# Fitting a nanobody to a DUF3783 protein

A single tryptophan appears in the whole target sequence, and it sits in a loop among the helices and strands of the site explored here. The target is a DUF3783 domain-containing protein from Lachnospiraceae, possibly just one domain of it, and the binder is a 116-residue nanobody.

Target sequence: MEKILLFHGDTETERKVRNVANRLKMNMTSMSDPDPDSLLEDLAQGREVSQDVSANPEASLLLFCGLREKRLDKLLFELRREEVTVEYKAILTPVNRTWTLRHLCLEMQREKAAISRKS

Starting nanobody: EVQLVESGGGLVQAGGSLGLSCSASGLIYRRYLMGWYRQAPGKQREFVARIESDGSSEYADTVKGRFTISRDNAKNTVYLQMNSLKPEDTAVYYCSSLSVSIFRYWGQGTLVTVSS

Predicted structure:
């Protein structure tokens, strides 16, 4: 099932992402205060409830589930056209589905830092 | 650091076969999608084949039935078996990987020349 999860989005970002999801007929869930120690597969299945935000702010994140490459390309195009702005975008995979959200965010920070270095 | 290294290119007669491989480093737990693209002289780079981490594969219409993509997740390697080659298959073939953070990596390419 094609699904989009938005973590730590503000109201405007949620509205824009929902517009895109509706246009592409994808399921969408928004979680303002997800437990960062939740497994990604549990969050994708909706088995976790929002909890109180920790003292440290979390970056906004879109997690894409169940998309083949052409559907992902369409989604990325529409998000750009709708001017959606989030800190991170990621794909749920068989490898990372058992990661915590915290772990995913750390890995994305590491990859972003490595990419911004000169090749 | 992410590196993609292609091998297996060369000269082959029309109707022949050739196998390409692509080894990836630094991406074992970040790999989502691996695939092959090609660029013939004077043409835009075009999609050839891709394979997801679960083994699901897709092919361009121009190669369907002749090319087979496979992967070895333990070795972080993707393969492209090319059969019934035609002169229009002549191109530089590029390995590609799309990471979980939606960043696309490219190899340097390997030349495949199919003579008539």
């Amino acid at each position: 099932m094609e699904k989009i999860l938005l973590f730590h989005g503000d109201t405007e970002t949620e509205r824009k992402v929902r517009n895109v999801a509706n246009r592409l007929k994808m399921n969408m869930t928004s979680m303002s205060d997800p437990d960062p120690d939740s497994l990604l597969e549990d969050l994708a299945q909706g088995r976790e409830v929002s909890q109180d935000v920790s003292a440290n702010p979390e970056a906004s994140l879109l997690l894409f589930c169940g998309l083949r490459e052409k559907r992902l390309d369409k989604l990325l195009f529409e998000l750009r056209r709708e001017e959606v702005t989030v800190e991170y975008k990621a794909i749920l995979t068989p490898v990372n589905r058992t990661w915590t959200l915290r772990h995913l965010c750390l890995e994305m920070q590491r990859e972003k830092a490595a990419i911004s270095r000169k090749s | 650091e992410v590196q993609l290294v292609e091998s297996g290119g060369g000269l082959v007669q029309a109707g022949g076969s050739l196998g390409l491989s692509c080894s990836a480093s630094g991406l074992i737990y970040r790999r989502y999608l691996m695939g092959w693209y090609r660029q013939a002289p004077g043409k835009q780079r075009e999609f050839v084949a891709r394979i997801e981490s679960d083994g699901s594969s897709e092919y361009a219409d121009t190669v369907k039935g002749r090319f087979t993509i496979s992967r070895d997740n333990a070795k972080n390697t993707v393969y492209l078996q090319m059969n019934s080659l035609k002169p229009e298959d002549t191109a530089v073939y590029y390995c590609s990987s799309l990471s979980v953070s939606i960043f696309r990596y490219w190899g340097q390419g390997t030349l495949v020349t199919v003579s008539s």

Every structure and outcome here comes from computer prediction, with nothing measured at the bench. Each step makes one mutation in the incumbent, the best design so far, and is judged against it. Residues are numbered sequentially along each chain rather than by an antibody scheme.

## The CDR3 loop

The first step, L98F, is likely to be detrimental to binding relative to the starting design. It swaps a leucine in the binder's third recognition loop, CDR3, for a larger aromatic ring. Neither version can be placed reliably on the target, so no contacts explain the result. The starting design remains the incumbent.

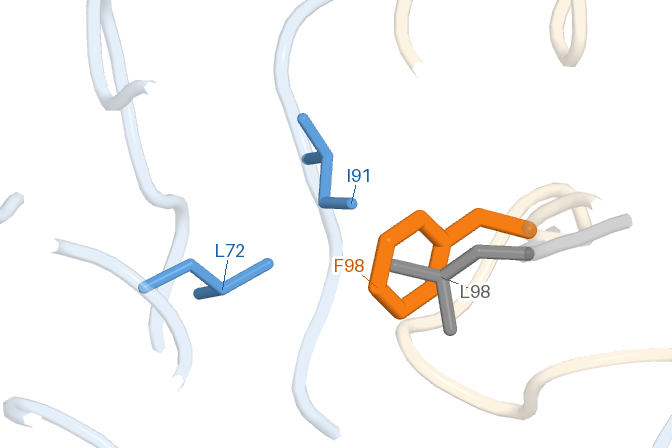
L98F near target Leu72 and Ile91, with the old side chain in gray, the new one in orange and target residues in blue. Throughout, dashed lines are the polar contacts of just the one model drawn; the text counts only contacts that most of the models share.

Predicted binding by the I102W variant trails that of the incumbent. A compact, branched side chain gives way to the bulkiest one available. Size may be the problem, but the binding geometry is uncertain both before and after, and isoleucine stays.

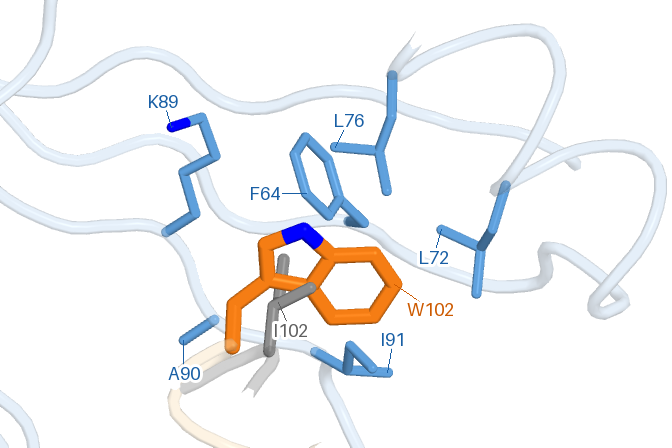
I102W with target Phe64, Leu72, Leu76, Lys89, Ala90 and Ile91.

With S99T, the binder is expected to bind about as well as before. Threonine keeps serine's hydroxyl and adds a methyl group, a modest change that leaves the placement on the target unresolved. It is not carried forward.

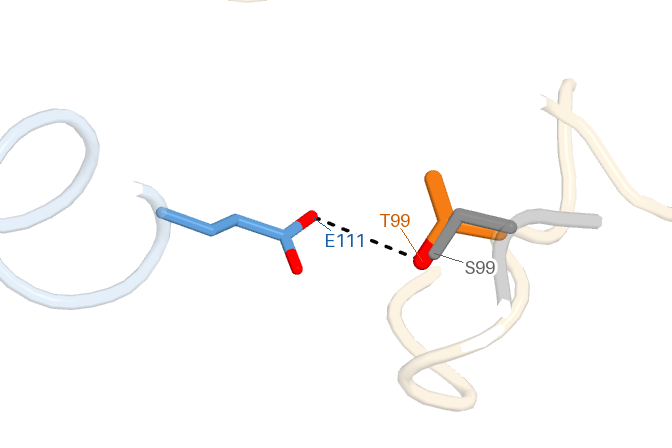
S99T beside target Glu111.

The computed effect of I102Y on binding is a reduction. This is the second aromatic residue to fare worse than the binder's Ile102, which suggests that large rings suit the position poorly, though there is no dependable complex to show why. The incumbent stands.

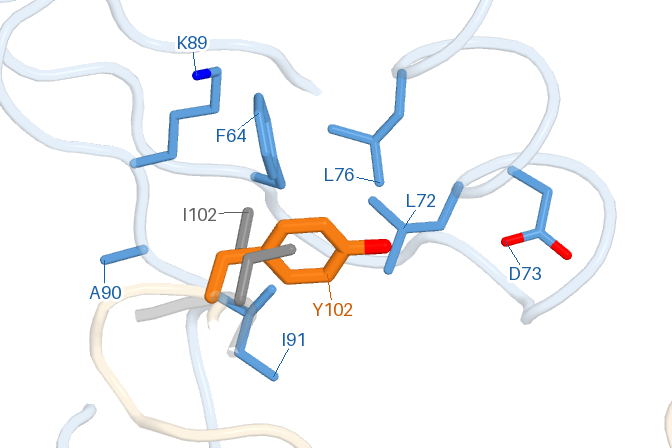
I102Y among target residues including Phe64, Leu72, Asp73, Leu76 and Ile91.

Predicted affinity following R104N turns out lower. The mutation replaces a long, positively charged CDR3 side chain with a short, neutral amide. Charge or reach could matter, but neither design docks with enough certainty to tell. The binder keeps Arg104.

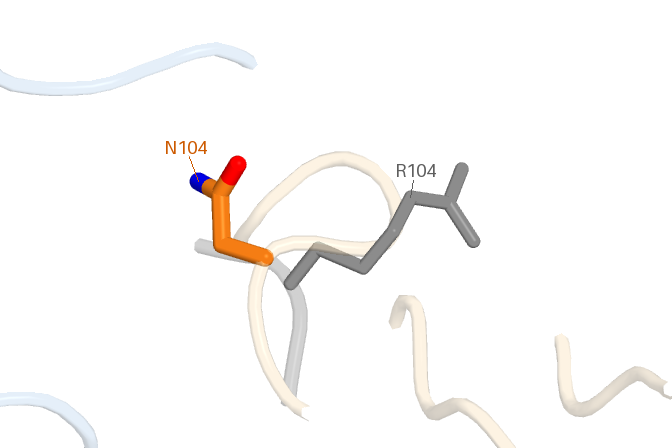
R104N, with the old binder laid onto the new pose and no target residue close enough to draw.

## Position 33 in CDR1

L33N is likely to be strongly beneficial for binding. With leucine here, the nanobody has no well-defined position on the target. With asparagine, a definite complex emerges, in which the binder's Asn33 forms a hydrogen bond to target Glu69.

The two side chains are similar in size, but only asparagine can donate a hydrogen bond to a carboxylate. A plausible reading is that Glu69 is easier to accommodate beside an amide than beside a hydrocarbon. The L33N design becomes the incumbent.

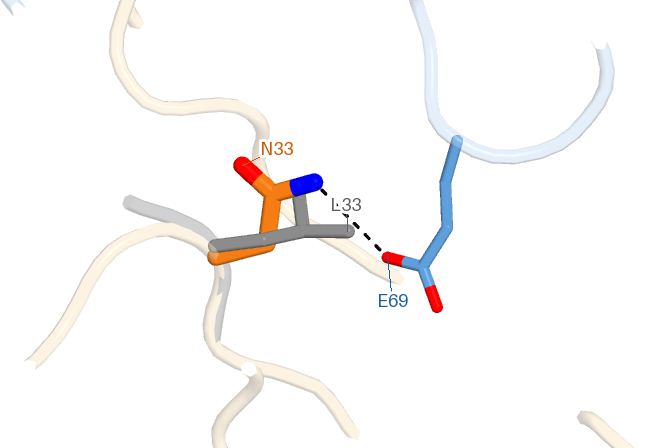
L33N beside target Glu69.

## CDR3 and the helix around target Met108

Modelled binding by the S101F variant surpasses that of the incumbent. The binder's Ser101 makes a hydrogen bond to target Glu111. Phe101 gives that up and rests against target Ala90, on a strand, and Leu104, Glu107, Met108 and Glu111, along a helix. Elsewhere, the binder's Arg30 gains a salt bridge to Glu111, and its Phe103 settles against the same residue.

Glutamates have nonpolar stems beneath their charged tips, so this patch offers a ring more greasy surface than its sequence suggests. The broad contact appears to outweigh the lost hydrogen bond, and the incumbent is now L33N+S101F.

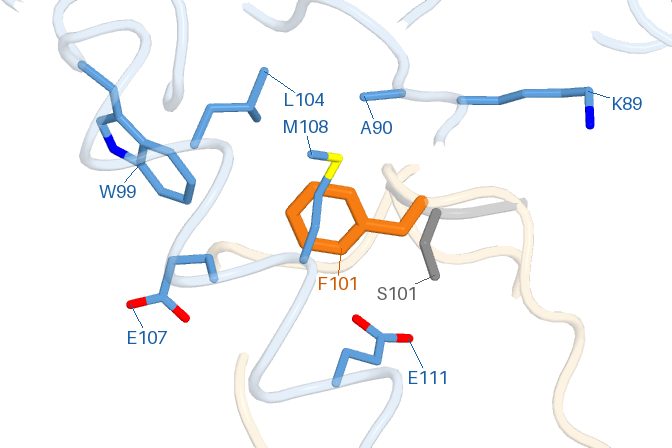
S101F among target residues including Ala90, Leu104, Glu107, Met108 and Glu111.

With F101Y, the binder is predicted to bind far less avidly. Tyrosine still touches target Glu107, Met108 and Glu111, but loses Ala90 and Leu104. A new contact between the binder's Tyr29 and target Val95 does not compensate. The only added group is a hydroxyl, which probably finds neither room nor a polar partner at the nonpolar end of the patch. Phe101 stays.

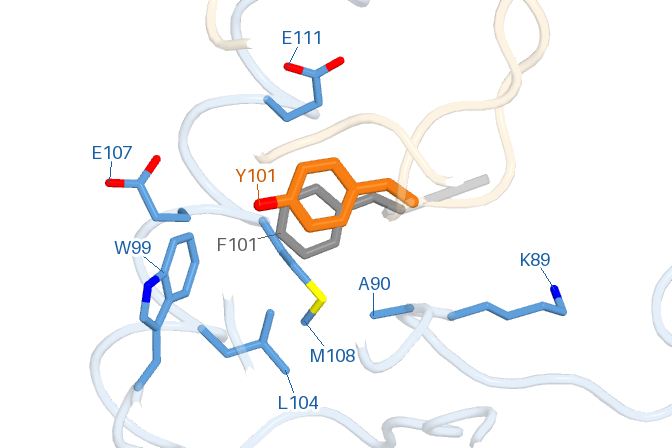
F101Y with target Lys89, Ala90, Trp99, Leu104, Glu107, Met108 and Glu111.

## Across CDR2 and CDR1

The predicted effect of R50S on binding is a large reduction. In CDR2, the binder's Arg50 lies against target Glu69 and forms a salt bridge with it, whereas the short, uncharged serine makes no lasting contact.

The change spreads, too. Binder Arg30 loses its hold on target Glu111, and binder Glu52 no longer leans on target Arg68. New contacts with target Lys118, Val95 and Leu72 fail to make up the difference. The charge pair seems to help position the whole nanobody, and Arg50 is retained.

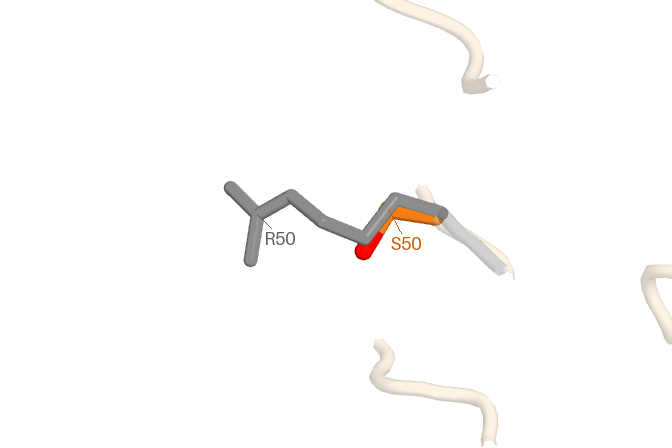
R50S, with the old binder superimposed on the new pose and no target residue near enough to show.

Computed affinity following Y29L turns out higher. In CDR1, the binder's Tyr29 contacts target Trp99, the lone tryptophan, and both touches and hydrogen-bonds to target Glu107. Leucine only grazes target Val95 and Trp99, so the local contacts do not explain the gain.

One clue is that the binder's Tyr32 acquires a hydrogen bond to the backbone of target Glu69. The smaller residue may let CDR1 seat itself better. The incumbent becomes Y29L+L33N+S101F.

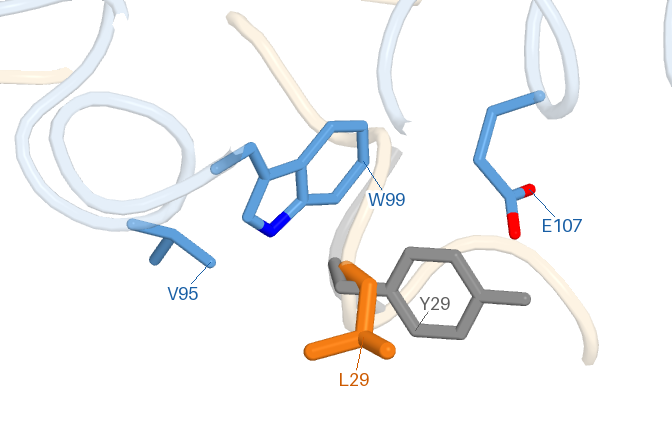
Y29L with target Val95, Trp99 and Glu107.

D54T is likely to be highly detrimental to binding. The binder's Asp54, in CDR2, forms a salt bridge with Arg68 in a target loop, while neutral threonine finds no steady partner. The hydrogen bonds from binder Ser56 to Arg68 and from binder Tyr32 to the target's Glu69 backbone also vanish, although binder Val100 picks up target Thr93. Aspartate may hold the flexible arginine where neighboring groups can reach it. The mutation is dropped.

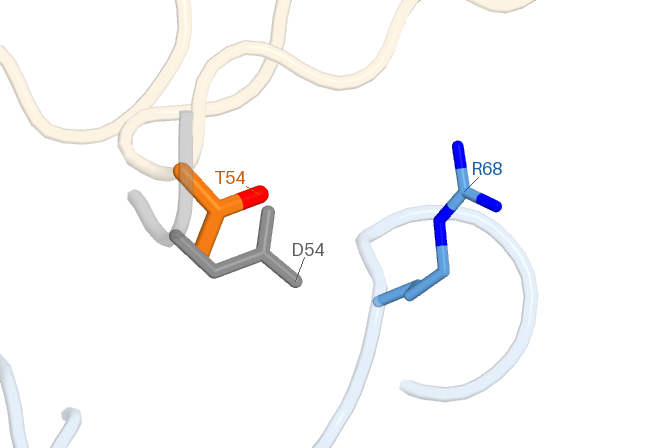
D54T beside target Arg68.

## The nonpolar side chains of CDR3

Predicted binding by the I102L variant falls behind that of the incumbent. The binder's Ile102 nestles against target Phe64, Leu76, Lys89 and Ile91. Leucine keeps all but Phe64, and the bond from binder Tyr32 to the target's Glu69 backbone is lost. Because the two residues are isomers, shape is the likely cause. That agrees with the poor showing of tryptophan and tyrosine on the starting design, and Ile102 stays.

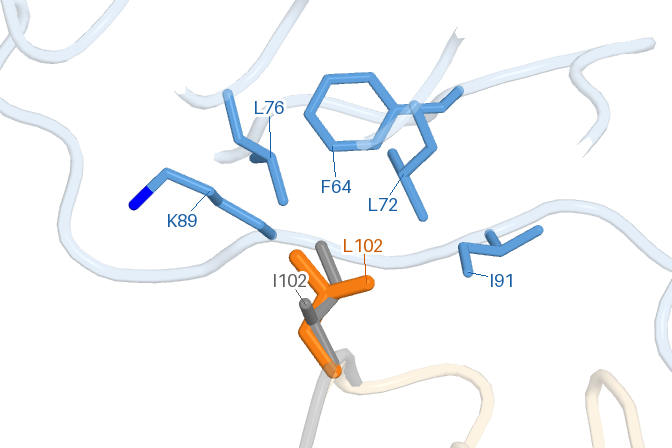
I102L with target Phe64, Leu72, Leu76, Lys89 and Ile91.

With F101I, the binder is expected to bind much less avidly. Isoleucine keeps target Met108 and Glu111 and adds Lys112, but lets go of Ala90, Leu104 and Glu107. Target Glu111 loses its salt bridge with binder Arg30 and its contact with binder Phe103, and the Tyr32 bond to the target's Glu69 backbone goes again. Binder Tyr105 does gain a contact with target Ile115. Hydrophobicity alone apparently cannot replace the reach of a flat ring, so the incumbent holds.

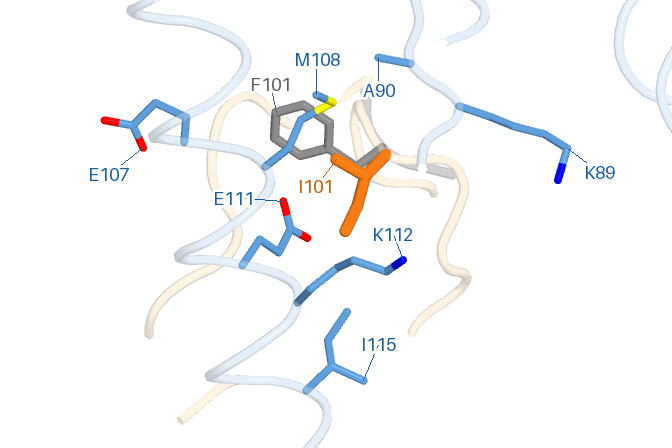
F101I among target residues including Ala90, Glu107, Met108, Glu111 and Lys112.

The modelled effect of L98Y on binding is a steep reduction. The binder's Leu98 sits against target Glu69, but with tyrosine there the nanobody can no longer be placed reliably, so the new contacts are unknown. A bulky ring might crowd the polar groups gathered around Glu69, which would also fit the earlier result for phenylalanine. Leucine is kept.

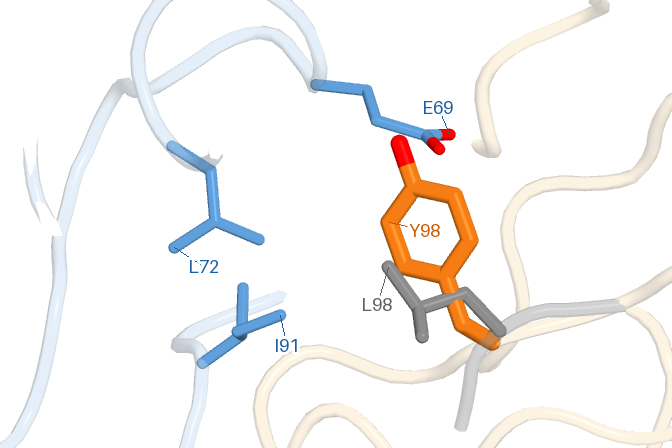
L98Y laid onto the earlier design's pose, with target Glu69, Leu72 and Ile91.

Predicted affinity following F101V turns out far lower. Of the target residues that phenylalanine covers, valine reaches only Met108 and Glu111. The binder's Arg30 loses its salt bridge, and its Tyr32 and Asn33 both lose hydrogen bonds to target Glu69. Binder Ile102 now touches target Ala90, without rescuing the design. Like isoleucine, valine looks too short to span the patch, and it is discarded.

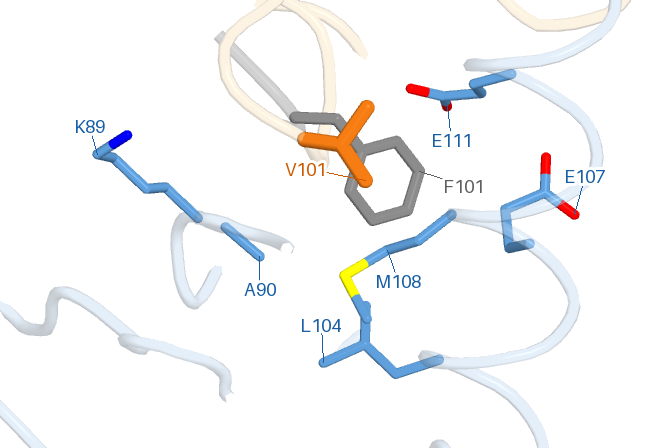
F101V with target Lys89, Ala90, Leu104, Glu107, Met108 and Glu111.

## CDR1 against the target backbone

Y32D is likely to be detrimental to binding relative to the incumbent. The binder's Tyr32 hydrogen-bonds to the backbone of target Leu67 and Glu69 while lying against Glu69, Leu72 and Ile91. Aspartate makes no persistent contact, probably because it is short and brings a negative charge toward Glu69.

Nearby, target Arg68 trades a salt bridge with binder Glu58 for one with Glu52, and the binder's Arg31 and Val100 gain contacts with target Val95 and Thr93, respectively. These shifts do not offset the loss, and Tyr32 stays.

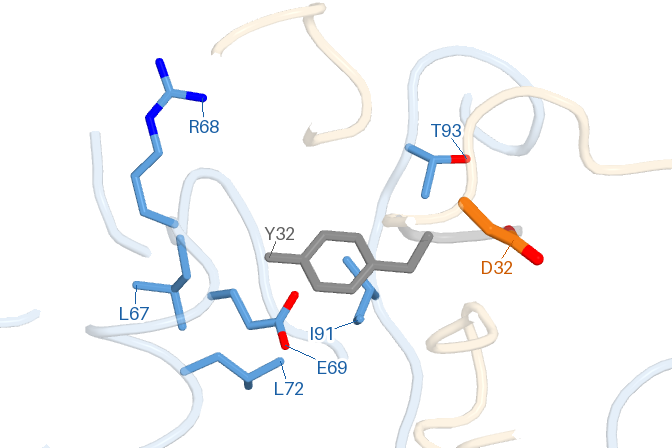
Y32D with target Leu67, Arg68, Glu69, Leu72, Ile91 and Thr93.

## The whole interface

The best design is Y29L+L33N+S101F. It is predicted to bind far better than the starting nanobody, and its interface is modelled with confidence.

Final sequence: EVQLVESGGGLVQAGGSLGLSCSASGLILRRYNMGWYRQAPGKQREFVARIESDGSSEYADTVKGRFTISRDNAKNTVYLQMNSLKPEDTAVYYCSSLSVFIFRYWGQGTLVTVSS

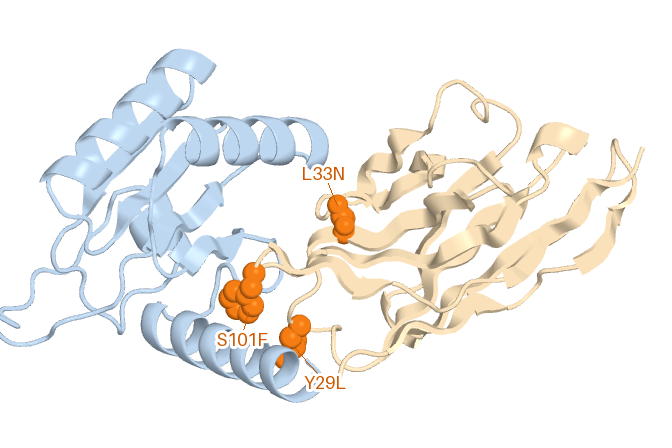
The final complex, with the target in pale blue, the binder in pale orange and the side chains changed by Y29L+L33N+S101F as orange spheres.

## What this target wants from a binder

Around target Arg68 and Glu69, the predictions favor complementary charges and hydrogen bonds. Glu69 takes salt bridges from the binder's Arg50 and Arg104 and a hydrogen bond from its Asn33, while binder Tyr32 pairs backbone hydrogen bonds with nonpolar contact. Arg68 meets the binder's acidic Asp54, supported by Glu52, Ser56 and Glu58, which are untested by mutation.

On the nonpolar surfaces, the predictions favor particular shapes. Phenylalanine at binder position 101 spans target Ala90 and the neighboring helix, and isoleucine at 102 reaches target Phe64. Beside them, binder Val100 makes a backbone-to-backbone hydrogen bond with target Ile91, and the binder's Arg30, Ser99, Phe103 and Tyr105 surround target Glu111. At binder position 29, a lightly touching leucine is preferred to tyrosine.

The changes to avoid in the binder, by these predictions, are short neutral replacements for Arg50, Asp54 or Arg104, aspartate in place of Tyr32, aromatic rings at 98 or 102, and tyrosine or a short branched residue at 101. Even leucine in place of Ile102 is expected to weaken binding, so a nonpolar side chain has to match the shape of its site as well as the chemistry.